Refining a nanobody against a Leuconostoc DsbA family protein

The target was a DsbA family protein from Leuconostoc, possibly a single domain of it, and the binder was a nanobody (VHH).

Target sequence: MLSIYHFDTPLSDNCLITEQYLQKISQQIHRSHHLFFVPLINEPILKMIKDDNSSCADEPTDKASLVYRLTLDFKAAQIEGNKKARALLINLQEALTVGHQKYSRNLVINIAKKVGINITDFLYNRNSKETMQAILEDQQLAHGMMPKVQATVAIDDAVDLKTQILTDFSVNDLLPAFLPHISDDDASKKNAEASVNLA

Starting design: DVQLVESGGGLVQAGGSLRLSCAASGFTFSDDNMYWGRQAPGKGREWVSGISADGDRTYYADSVKGRFTISRDNAKNTLYLQMNNLKPEDTALYYCARLTSGKVSYIYWGQGTQVTVSS

The two are predicted to dock like this:
Amino acid sequence: MLSIYHFDTPLSDNCLITEQYLQKISQQIHRSHHLFFVPLINEPILKMIKDDNSSCADEPTDKASLVYRLTLDFKAAQIEGNKKARALLINLQEALTVGHQKYSRNLVINIAKKVGINITDFLYNRNSKETMQAILEDQQLAHGMMPKVQATVAIDDAVDLKTQILTDFSVNDLLPAFLPHISDDDASKKNAEASVNLA
Amino acid sequence: DVQLVESGGGLVQAGGSLRLSCAASGFTFSDDNMYWGRQAPGKGREWVSGISADGDRTYYADSVKGRFTISRDNAKNTLYLQMNNLKPEDTALYYCARLTSGKVSYIYWGQGTQVTVSS
């Protein structure tokens, strides 16, 4: 069993492209595996949680509020599974960065419908104390995985008692890290496809 | 082959002390930072303490700061954790860990030694 973790902050410089790449390469992995996105928060977001602000505005006015809103939306979607949650966050980041759209309640509802999330549950959970607590638990997970918390891809192999850690990486660093976990035929095809994809 | 073998765990009453040891082999111990982690039943793994290769810098989790002391003996390839004023919440499987340096790095985990603190 492989557990693959992407520890990062939504809207950071490499977050979206890393998630897109991991989504593609995970389809090529020969072994049984799970792919996790673990949001990292900073002091402004931690303060928002500590101040017991259970409602985050649907029209964030600054970057910290926007990152907090995206993190809450991700964690709420994650109740229905990691695949739907990662798809939600990928589509949100694409809309905001590549599509130059402004975050809104309508935007997130439309994306949630597209990825198959139950809208009634999602709207309830995206502002719940349970979802805020889940963000704090993710910070504990990040601290347990690495001594210095930073943007990281971790590949944990339960069989080997060994965890591969990639920090300060580009997308080009990711493919070599996954080559041992894909078949020889898939590895050849993935190398060629990675070159064409220009991640 | 990298081996990390922990010892010194056991059952101790609250307020008591234990000293954990980690015997390292299969790598140049003095080149690498070393860490202690723990995992309580039903909980995630957490880092407890770390020490630089030369021993000049140490790290402690807030929950153990002032009670635990990490040290290393590079001549004996051994890492230590002195645990004082133990609390029931310190009950966990304690792991020695080696973290290699670089942009691509590896964490090598020991098998762990059980510490149980009774009230």
């Amino acid at each position: 069993m492989l557990s693959i973790y992407h520890f990062d902050t939504p809207l950071s410089d490499n977050c979206l492209i890393t998630e897109q790449y991991l989504q593609k390469i995970s389809q090529q992995i020969h072994r049984s595996h799970h792919l996790f996105f673990v949001p990292l928060i900073n002091e402004p977001i931690l303060k928002m949680i500590k101040d017991d602000n259970s409602s985050c505005a649907d029209e964030p006015t600054d970057k910290a509020s926007l990152v907090y809103r995206l993190t809450l939306d991700f964690k709420a979607a994650q109740i229905e599974g990691n695949k739907k949650a990662r798809a939600l966050l990928i589509n949100l980041q694409e809309a905001l960065t590549v599509g130059h759209q402004k975050y809104s309640r309508n935007l997130v509802i439309n994306i949630a419908k597209k990825v198959g999330i139950n809208i009634t549950d999602f709207l309830y959970n995206r502002n719940s104390k349970e979802t805020m607590q889940a963000i704090l638990e993710d910070q504990q997970l990040a601290h347990g995985m690495m001594p210095k918390v930073q943007a990281t891809v971790a590949i944990d192999d339960a069989v080997d008692l060994k965890t591969q850690i990639l920090t300060d990486f580009s997308v080009n660093d990711l493919l070599p890290a996954f080559l041992p976990h894909i078949s020889d035929d898939d590895a050849s095809k993935k190398n060629a496809e990675a070159s064409v994809n220009l991640a | 082959d990298v081996q990390l073998v922990e010892s010194g765990g056991g059952l101790v009453q609250a307020g008591g002390s234990l000293r954990l040891s980690c015997a390292a082999s299969g790598f140049t111990f003095s080149d690498d930072n070393m860490y202690w982690g723990r995992q309580a039943p039903g909980k995630g793994r957490e880092w407890v303490s770390g020490i630089s290769a030369d021993g000049d810098r140490t790290y402690y989790a807030d929950s153990v700061k002032g009670r635990f002391t990490i040290s290393r003996d590079n001549a004996k390839n051994t890492l230590y954790l002195q645990m004082n004023n133990l609390k029931p919440e310190d009950t966990a499987l304690y792991y020695c860990a080696r973290l290699t340096s670089g942009k691509v790095s590896y964490i090598y985990w020991g098998q762990g030694t059980q510490v149980t603190v009774s009230s």

All structures and outcomes here came from computed models of the interface, and none was checked by experiment. Residues are numbered sequentially along each chain, without an antibody numbering scheme.

In the starting model, the binder's CDR3 loop lay along a target strand, much as neighbouring strands pair in a β-sheet. Binder K103, S105, I107 and framework W109 made backbone hydrogen bonds with target T167, I165, T163 and L161, respectively. Between them, binder V104, Y106 and Y108 covered target L166, Q164 and K162. At a second patch, binder Y35, W47 and L99 gathered around target P147, with W47 also hydrogen bonding to the target backbone nearby.

Design 1. Y35I/I107F changed both patches of the starting design. In CDR1, Y35 had rested on target P147, while I107 in CDR3 had touched target T163 and I165. The pair was predicted to be harmful and was dropped. The variant could not be placed reliably on the target, so no contacts explained the loss, and neither change could be blamed alone.

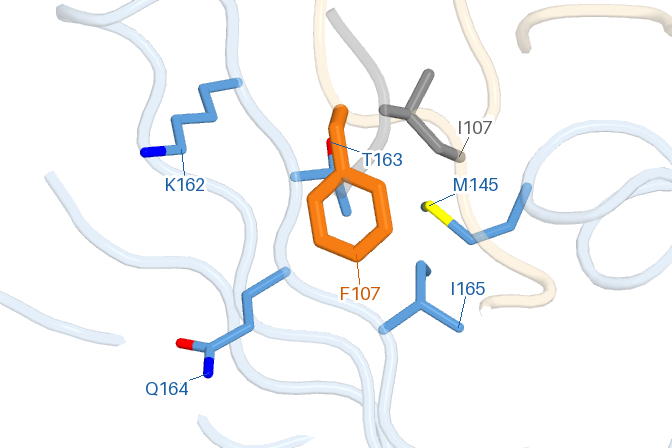
I107F, with the variant laid onto the earlier pose, showing the old side chain in gray, the new one in orange and target residues including M145, T163 and I165 in blue. Dashes in these pictures mark polar contacts in a single prediction; the text goes by what most predictions agree on, which may be fewer bonds.

Design 2. S105Y put a large aromatic residue in the middle of CDR3, where serine had met target I165 only through the backbone. This design far outperformed the start in silico and became the best design so far. Y105 kept the backbone bond and laid its side chain against I165. Elsewhere, binder K103 gained a hydrogen bond to target T167, and binder Q111 reached target L161. The ring probably covered hydrophobic surface that serine was too small to shield.

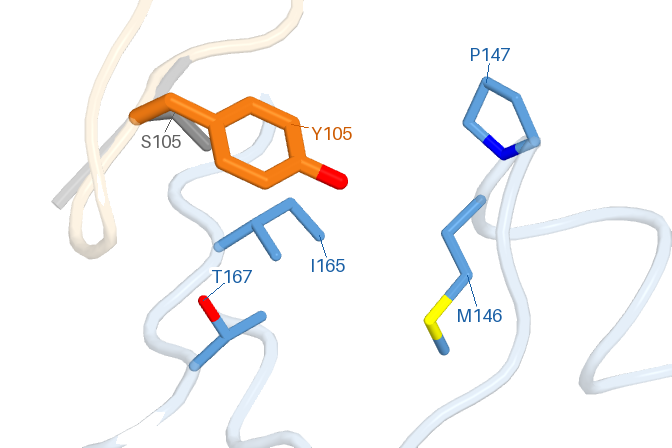
S105Y beside target M146, P147, I165 and T167.

Design 3. Y106F/I107L removed a hydroxyl from Y106, which had touched target K162 and Q164, and moved the branch point of I107, which had leaned on target I165. Together they were predicted to be very harmful, and both were discarded. No dependable binding geometry emerged. Leucine may suit a strand less well than β-branched isoleucine, but its effect was not isolated.

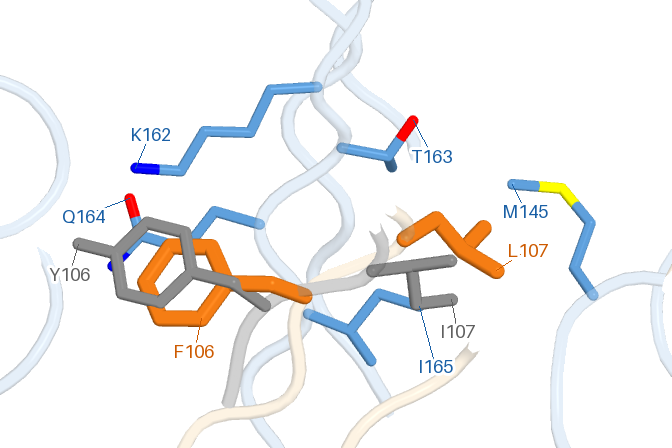
Y106F/I107L along the target stretch from K162 to I165.

Design 4. Y105F took the hydroxyl off the binder tyrosine that lay against target I165. The design underperformed the best design so far in silico, so tyrosine stayed. F105 preserved both the backbone bond and the side-chain contact with I165, although binder Q111 lost touch with target L161. The hydroxyl seemed to contribute, perhaps by giving the ring a polar edge toward water, but the local contacts did not show how.

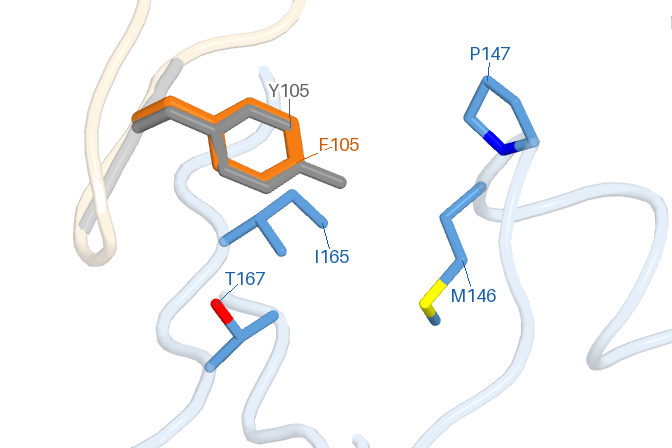
Y105F near target P147, I165 and T167.

Design 5. V104F/Y106T enlarged one CDR3 side chain and shrank another. V104 had touched target L166, and Y106 had spanned target K162 and Q164. The combination was predicted to be helpful and was carried forward with S105Y. F104 reached beyond L166 to target F169 and D173, while T106 kept only the K162 contact. The ring plausibly filled out a hydrophobic patch, and threonine generally suits strands, so either change could have contributed.

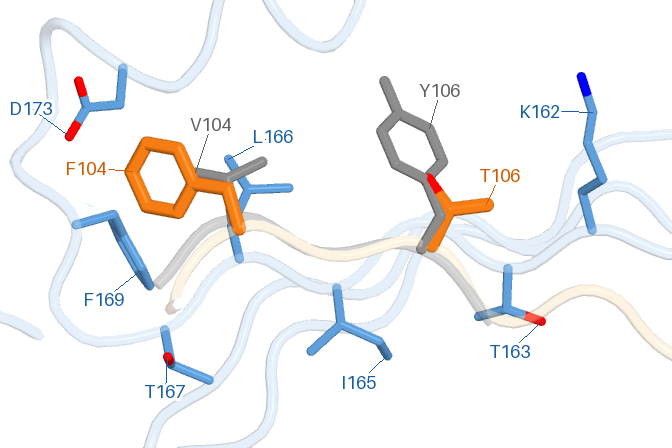
V104F/Y106T with target K162, L166, F169 and D173.

Design 6. I107Y introduced a phenol ring where the binder's isoleucine had sat against target T163 and I165 and paired with the T163 backbone. It underperformed by a wide margin in silico, and I107 was retained. The model gave no trustworthy placement. One possible reason is that this site had room for a compact branched side chain but not for a long, rigid ring.

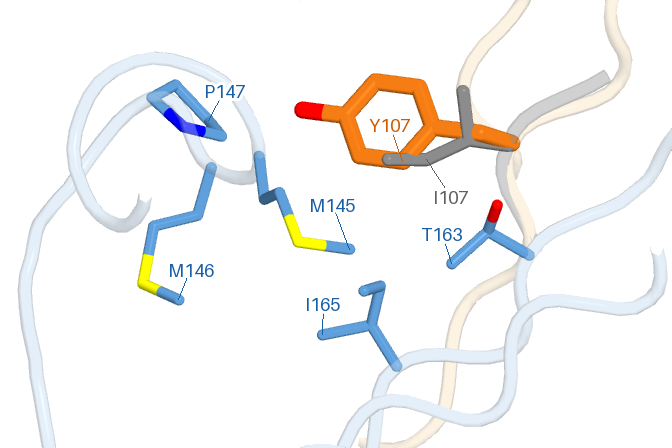
I107Y among target M145, P147, T163 and I165.

Design 7. K103R/Y105W made two CDR3 residues bulkier while preserving their chemical classes. K103 had hydrogen bonded to target T167 and D168 and rested against the latter, and Y105 had covered target I165. The changes were predicted to be strongly harmful and were not kept. With the variant's position uncertain, crowding by the guanidinium group or the indole was only a guess.

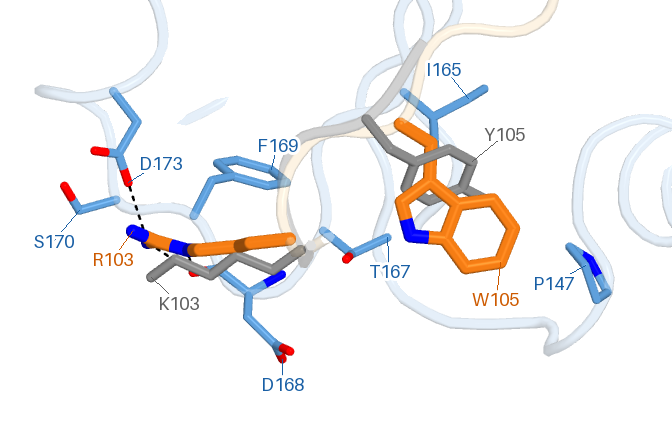
K103R/Y105W near target P147, I165, T167 and D168.

Design 8. Y105N/T106Y replaced the ring on target I165 with a small amide and restored tyrosine where T106 had touched target K162. In silico, this greatly underperformed the best design so far, which stayed unchanged. There was no reliable complex to inspect. Since earlier designs had accommodated Y106, losing the ring at binder position 105 was the likelier cause, though the pair left that unproven.

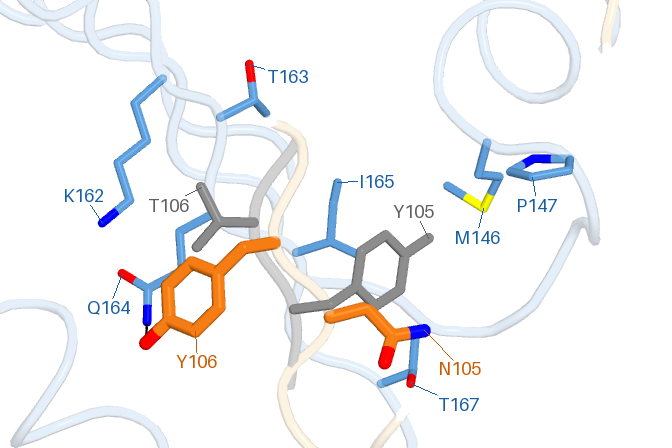
Y105N/T106Y beside target K162, Q164 and I165.

Design 9. K103L/Y108E altered the charge at both ends of the paired CDR3 segment. K103 had engaged target T167 and D168, and Y108 had lain against target K162. This pair was predicted to be very harmful and was set aside. The binder had no well-defined placement, leaving no evidence for a salt bridge from E108 to target K162. Removing a positive charge near an aspartate, or a ring from beside a lysine, could each have been costly.

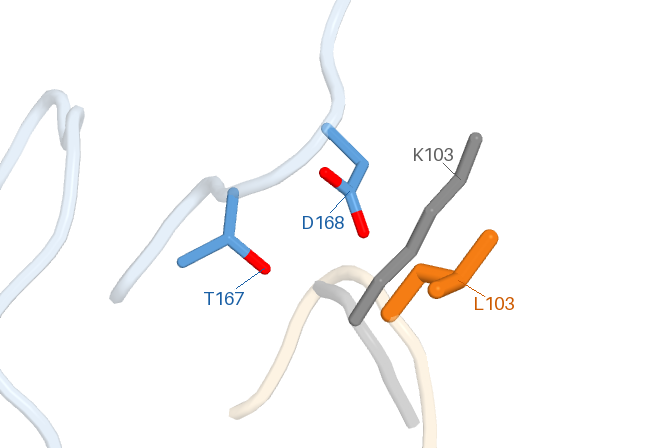
K103L next to target T167 and D168.

Design 10. Y105D/T106I put an acid where Y105 had covered target I165, and a hydrophobic side chain where T106 had met target K162. The result underperformed severely in silico, and neither change was kept. D105 held the backbone bond but no longer covered I165, while I106 still touched K162. Binder F104 gained contact with target Q164, but binder K103 lost its hydrogen bonds to target T167 and D168. A carboxylate probably suited this hydrophobic surface poorly, although I106 may have shared the blame.

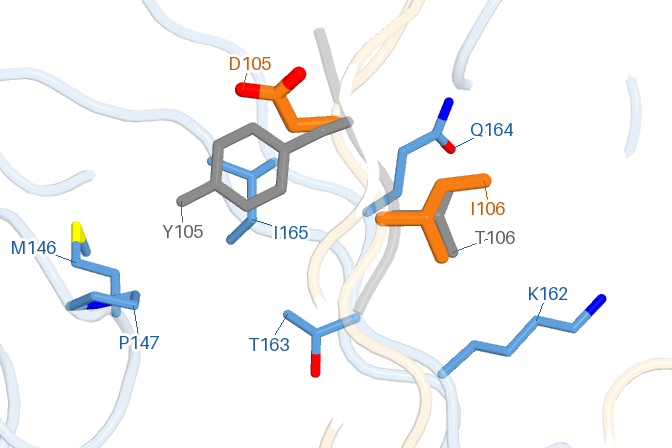
Y105D/T106I with target K162, Q164 and I165.

Design 11. R57E/F104H reversed a charge in CDR2, where R57 had made no lasting target contact, and placed a polar ring where F104 had touched target L166, F169 and D173. It outperformed design 5 in silico and became the best design so far. H104 kept those neighbours and added a hydrogen bond to the backbone of target T167, while binder T106 eased off target K162. That bond offered a plausible explanation. E57 made no steady contact either, but an indirect effect of its charge could not be excluded.

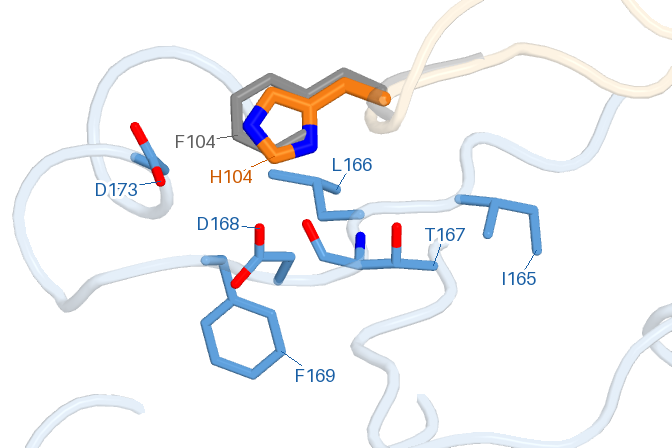
F104H among target L166, T167, F169 and D173.

Design 12. I107Y was now made alongside E57 and H104, in a design where I107 still lay against target T163 and I165. The change was again predicted to be highly harmful and was discarded. As before, no credible bound arrangement emerged. The same result in two backgrounds suggested a problem local to position 107, probably one of size or shape.

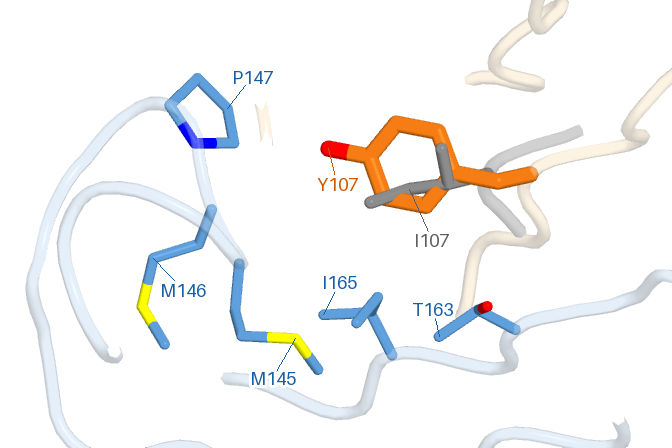
I107Y near target M145, M146, T163 and I165.

Design 13. L99D/Y105R introduced charges at two CDR3 positions, where L99 had touched target P147 and Y105 had covered target I165. The design substantially underperformed in silico, so both residues stayed as they were. D99 made no steady target contact, whereas R105 retained the backbone bond and still lay on I165. Binder T106 regained target K162, but binder H104 lost its bond to target T167 and its contact with F169. Uncovering the proline and disturbing H104 may both have mattered.

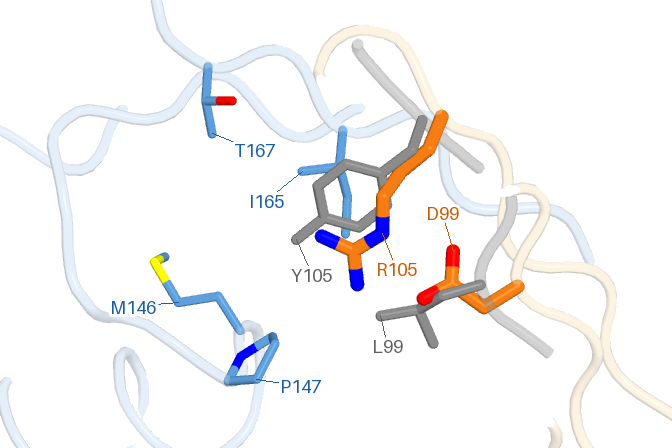
L99D/Y105R beside target P147, I165 and T167.

Design 14. H104A/Y105W trimmed one binder ring to a methyl group and enlarged the next. H104 had touched target L166, F169 and D173 and bonded to T167, while Y105 had rested on target I165. The predicted effect was very harmful, and the pair was dropped. No contacts could be assigned with confidence. Alanine could hardly replace the histidine's interactions, and tryptophan had also appeared in design 7, though never alone.

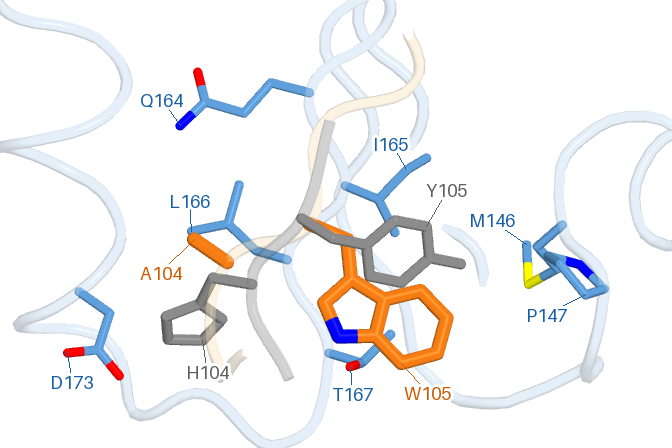
H104A/Y105W with target I165, L166, T167 and D173.

Design 15. T106P placed proline at a CDR3 position that had only grazed target K162, T163 and Q164. In silico it underperformed heavily, and threonine remained. The variant's placement was unresolved. Proline restricts the backbone and lacks an amide hydrogen, so it probably distorted the strand between binder Y105 and I107, both of which had paired with the target.

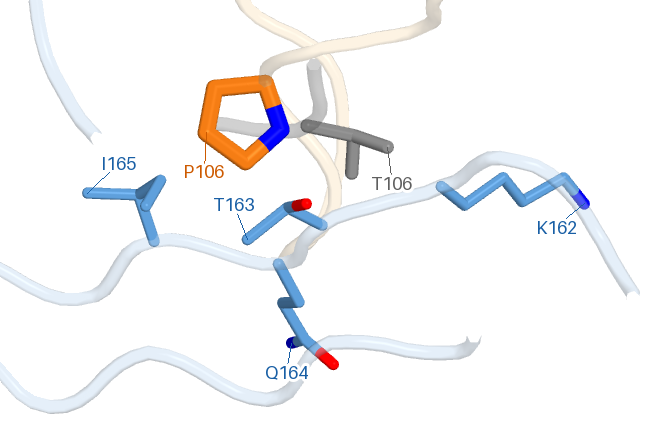
T106P, with the variant laid onto the earlier pose, beside target K162, T163, Q164 and I165.

Design 16. K103G removed the side chain from the binder lysine that had bonded to target T167 and D168. It was predicted to be harmful, so lysine was retained. G103 kept the hydrogen bonds from its backbone to T167 but lost the bond and contact with D168. This suggested that the lysine side chain added something beyond strand pairing, although glycine's flexibility could also have counted against it.

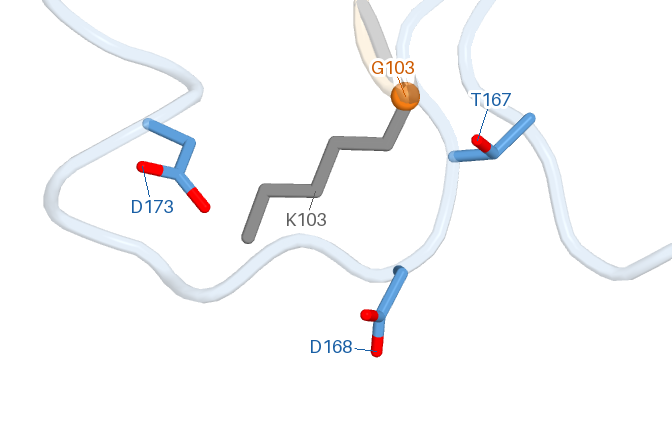
K103G near target T167, D168 and D173.

The best design overall was design 11, which carried R57E/V104H/S105Y/Y106T relative to the start. It far outperformed the starting design in silico, and its interface was predicted with confidence.

Final design: DVQLVESGGGLVQAGGSLRLSCAASGFTFSDDNMYWGRQAPGKGREWVSGISADGDETYYADSVKGRFTISRDNAKNTLYLQMNNLKPEDTALYYCARLTSGKHYTIYWGQGTQVTVSS

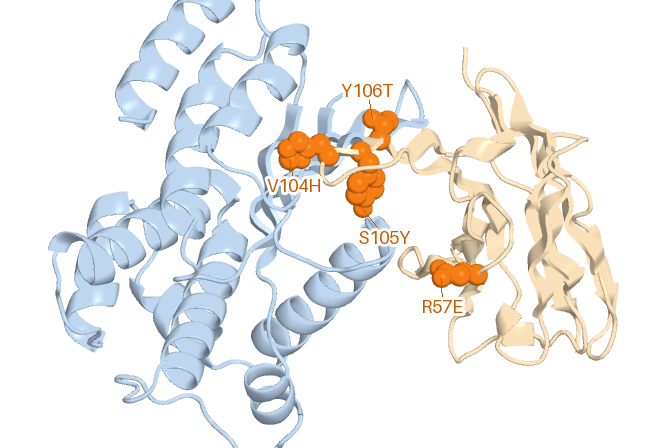
The final complex, with the target in pale blue, the binder in pale orange and the side chains that differ from the start as orange spheres.

The predictions favored a binder whose residues 103, 105, 107 and 109 paired through their backbones with the target stretch from L161 to T167. The clearest side-chain gain was tyrosine at binder position 105, covering target I165, where both serine and phenylalanine did less well. Lysine was preferred at 103, beside target D168, and isoleucine at 107, against target T163 and I165. A ring at 104 reached target L166, F169 and D173, and histidine also bonded to T167, though each ring arrived with another change. Binder Y108 and W109 covered target K162 and L161, while binder Y35, W47 and L99 supplied aromatic and hydrophobic surface around target P147.

The predictions argued against tyrosine at binder position 107, glycine at 103 and proline at 106, even though 106 made little contact. Less directly, because the changes came in pairs, they disfavored charged residues, asparagine or tryptophan at 105, leucine or phenylalanine at 107, and acids at 99 or 108. The favored designs kept the paired strand intact and used its side chains to cover the target's neighbouring hydrophobic surface.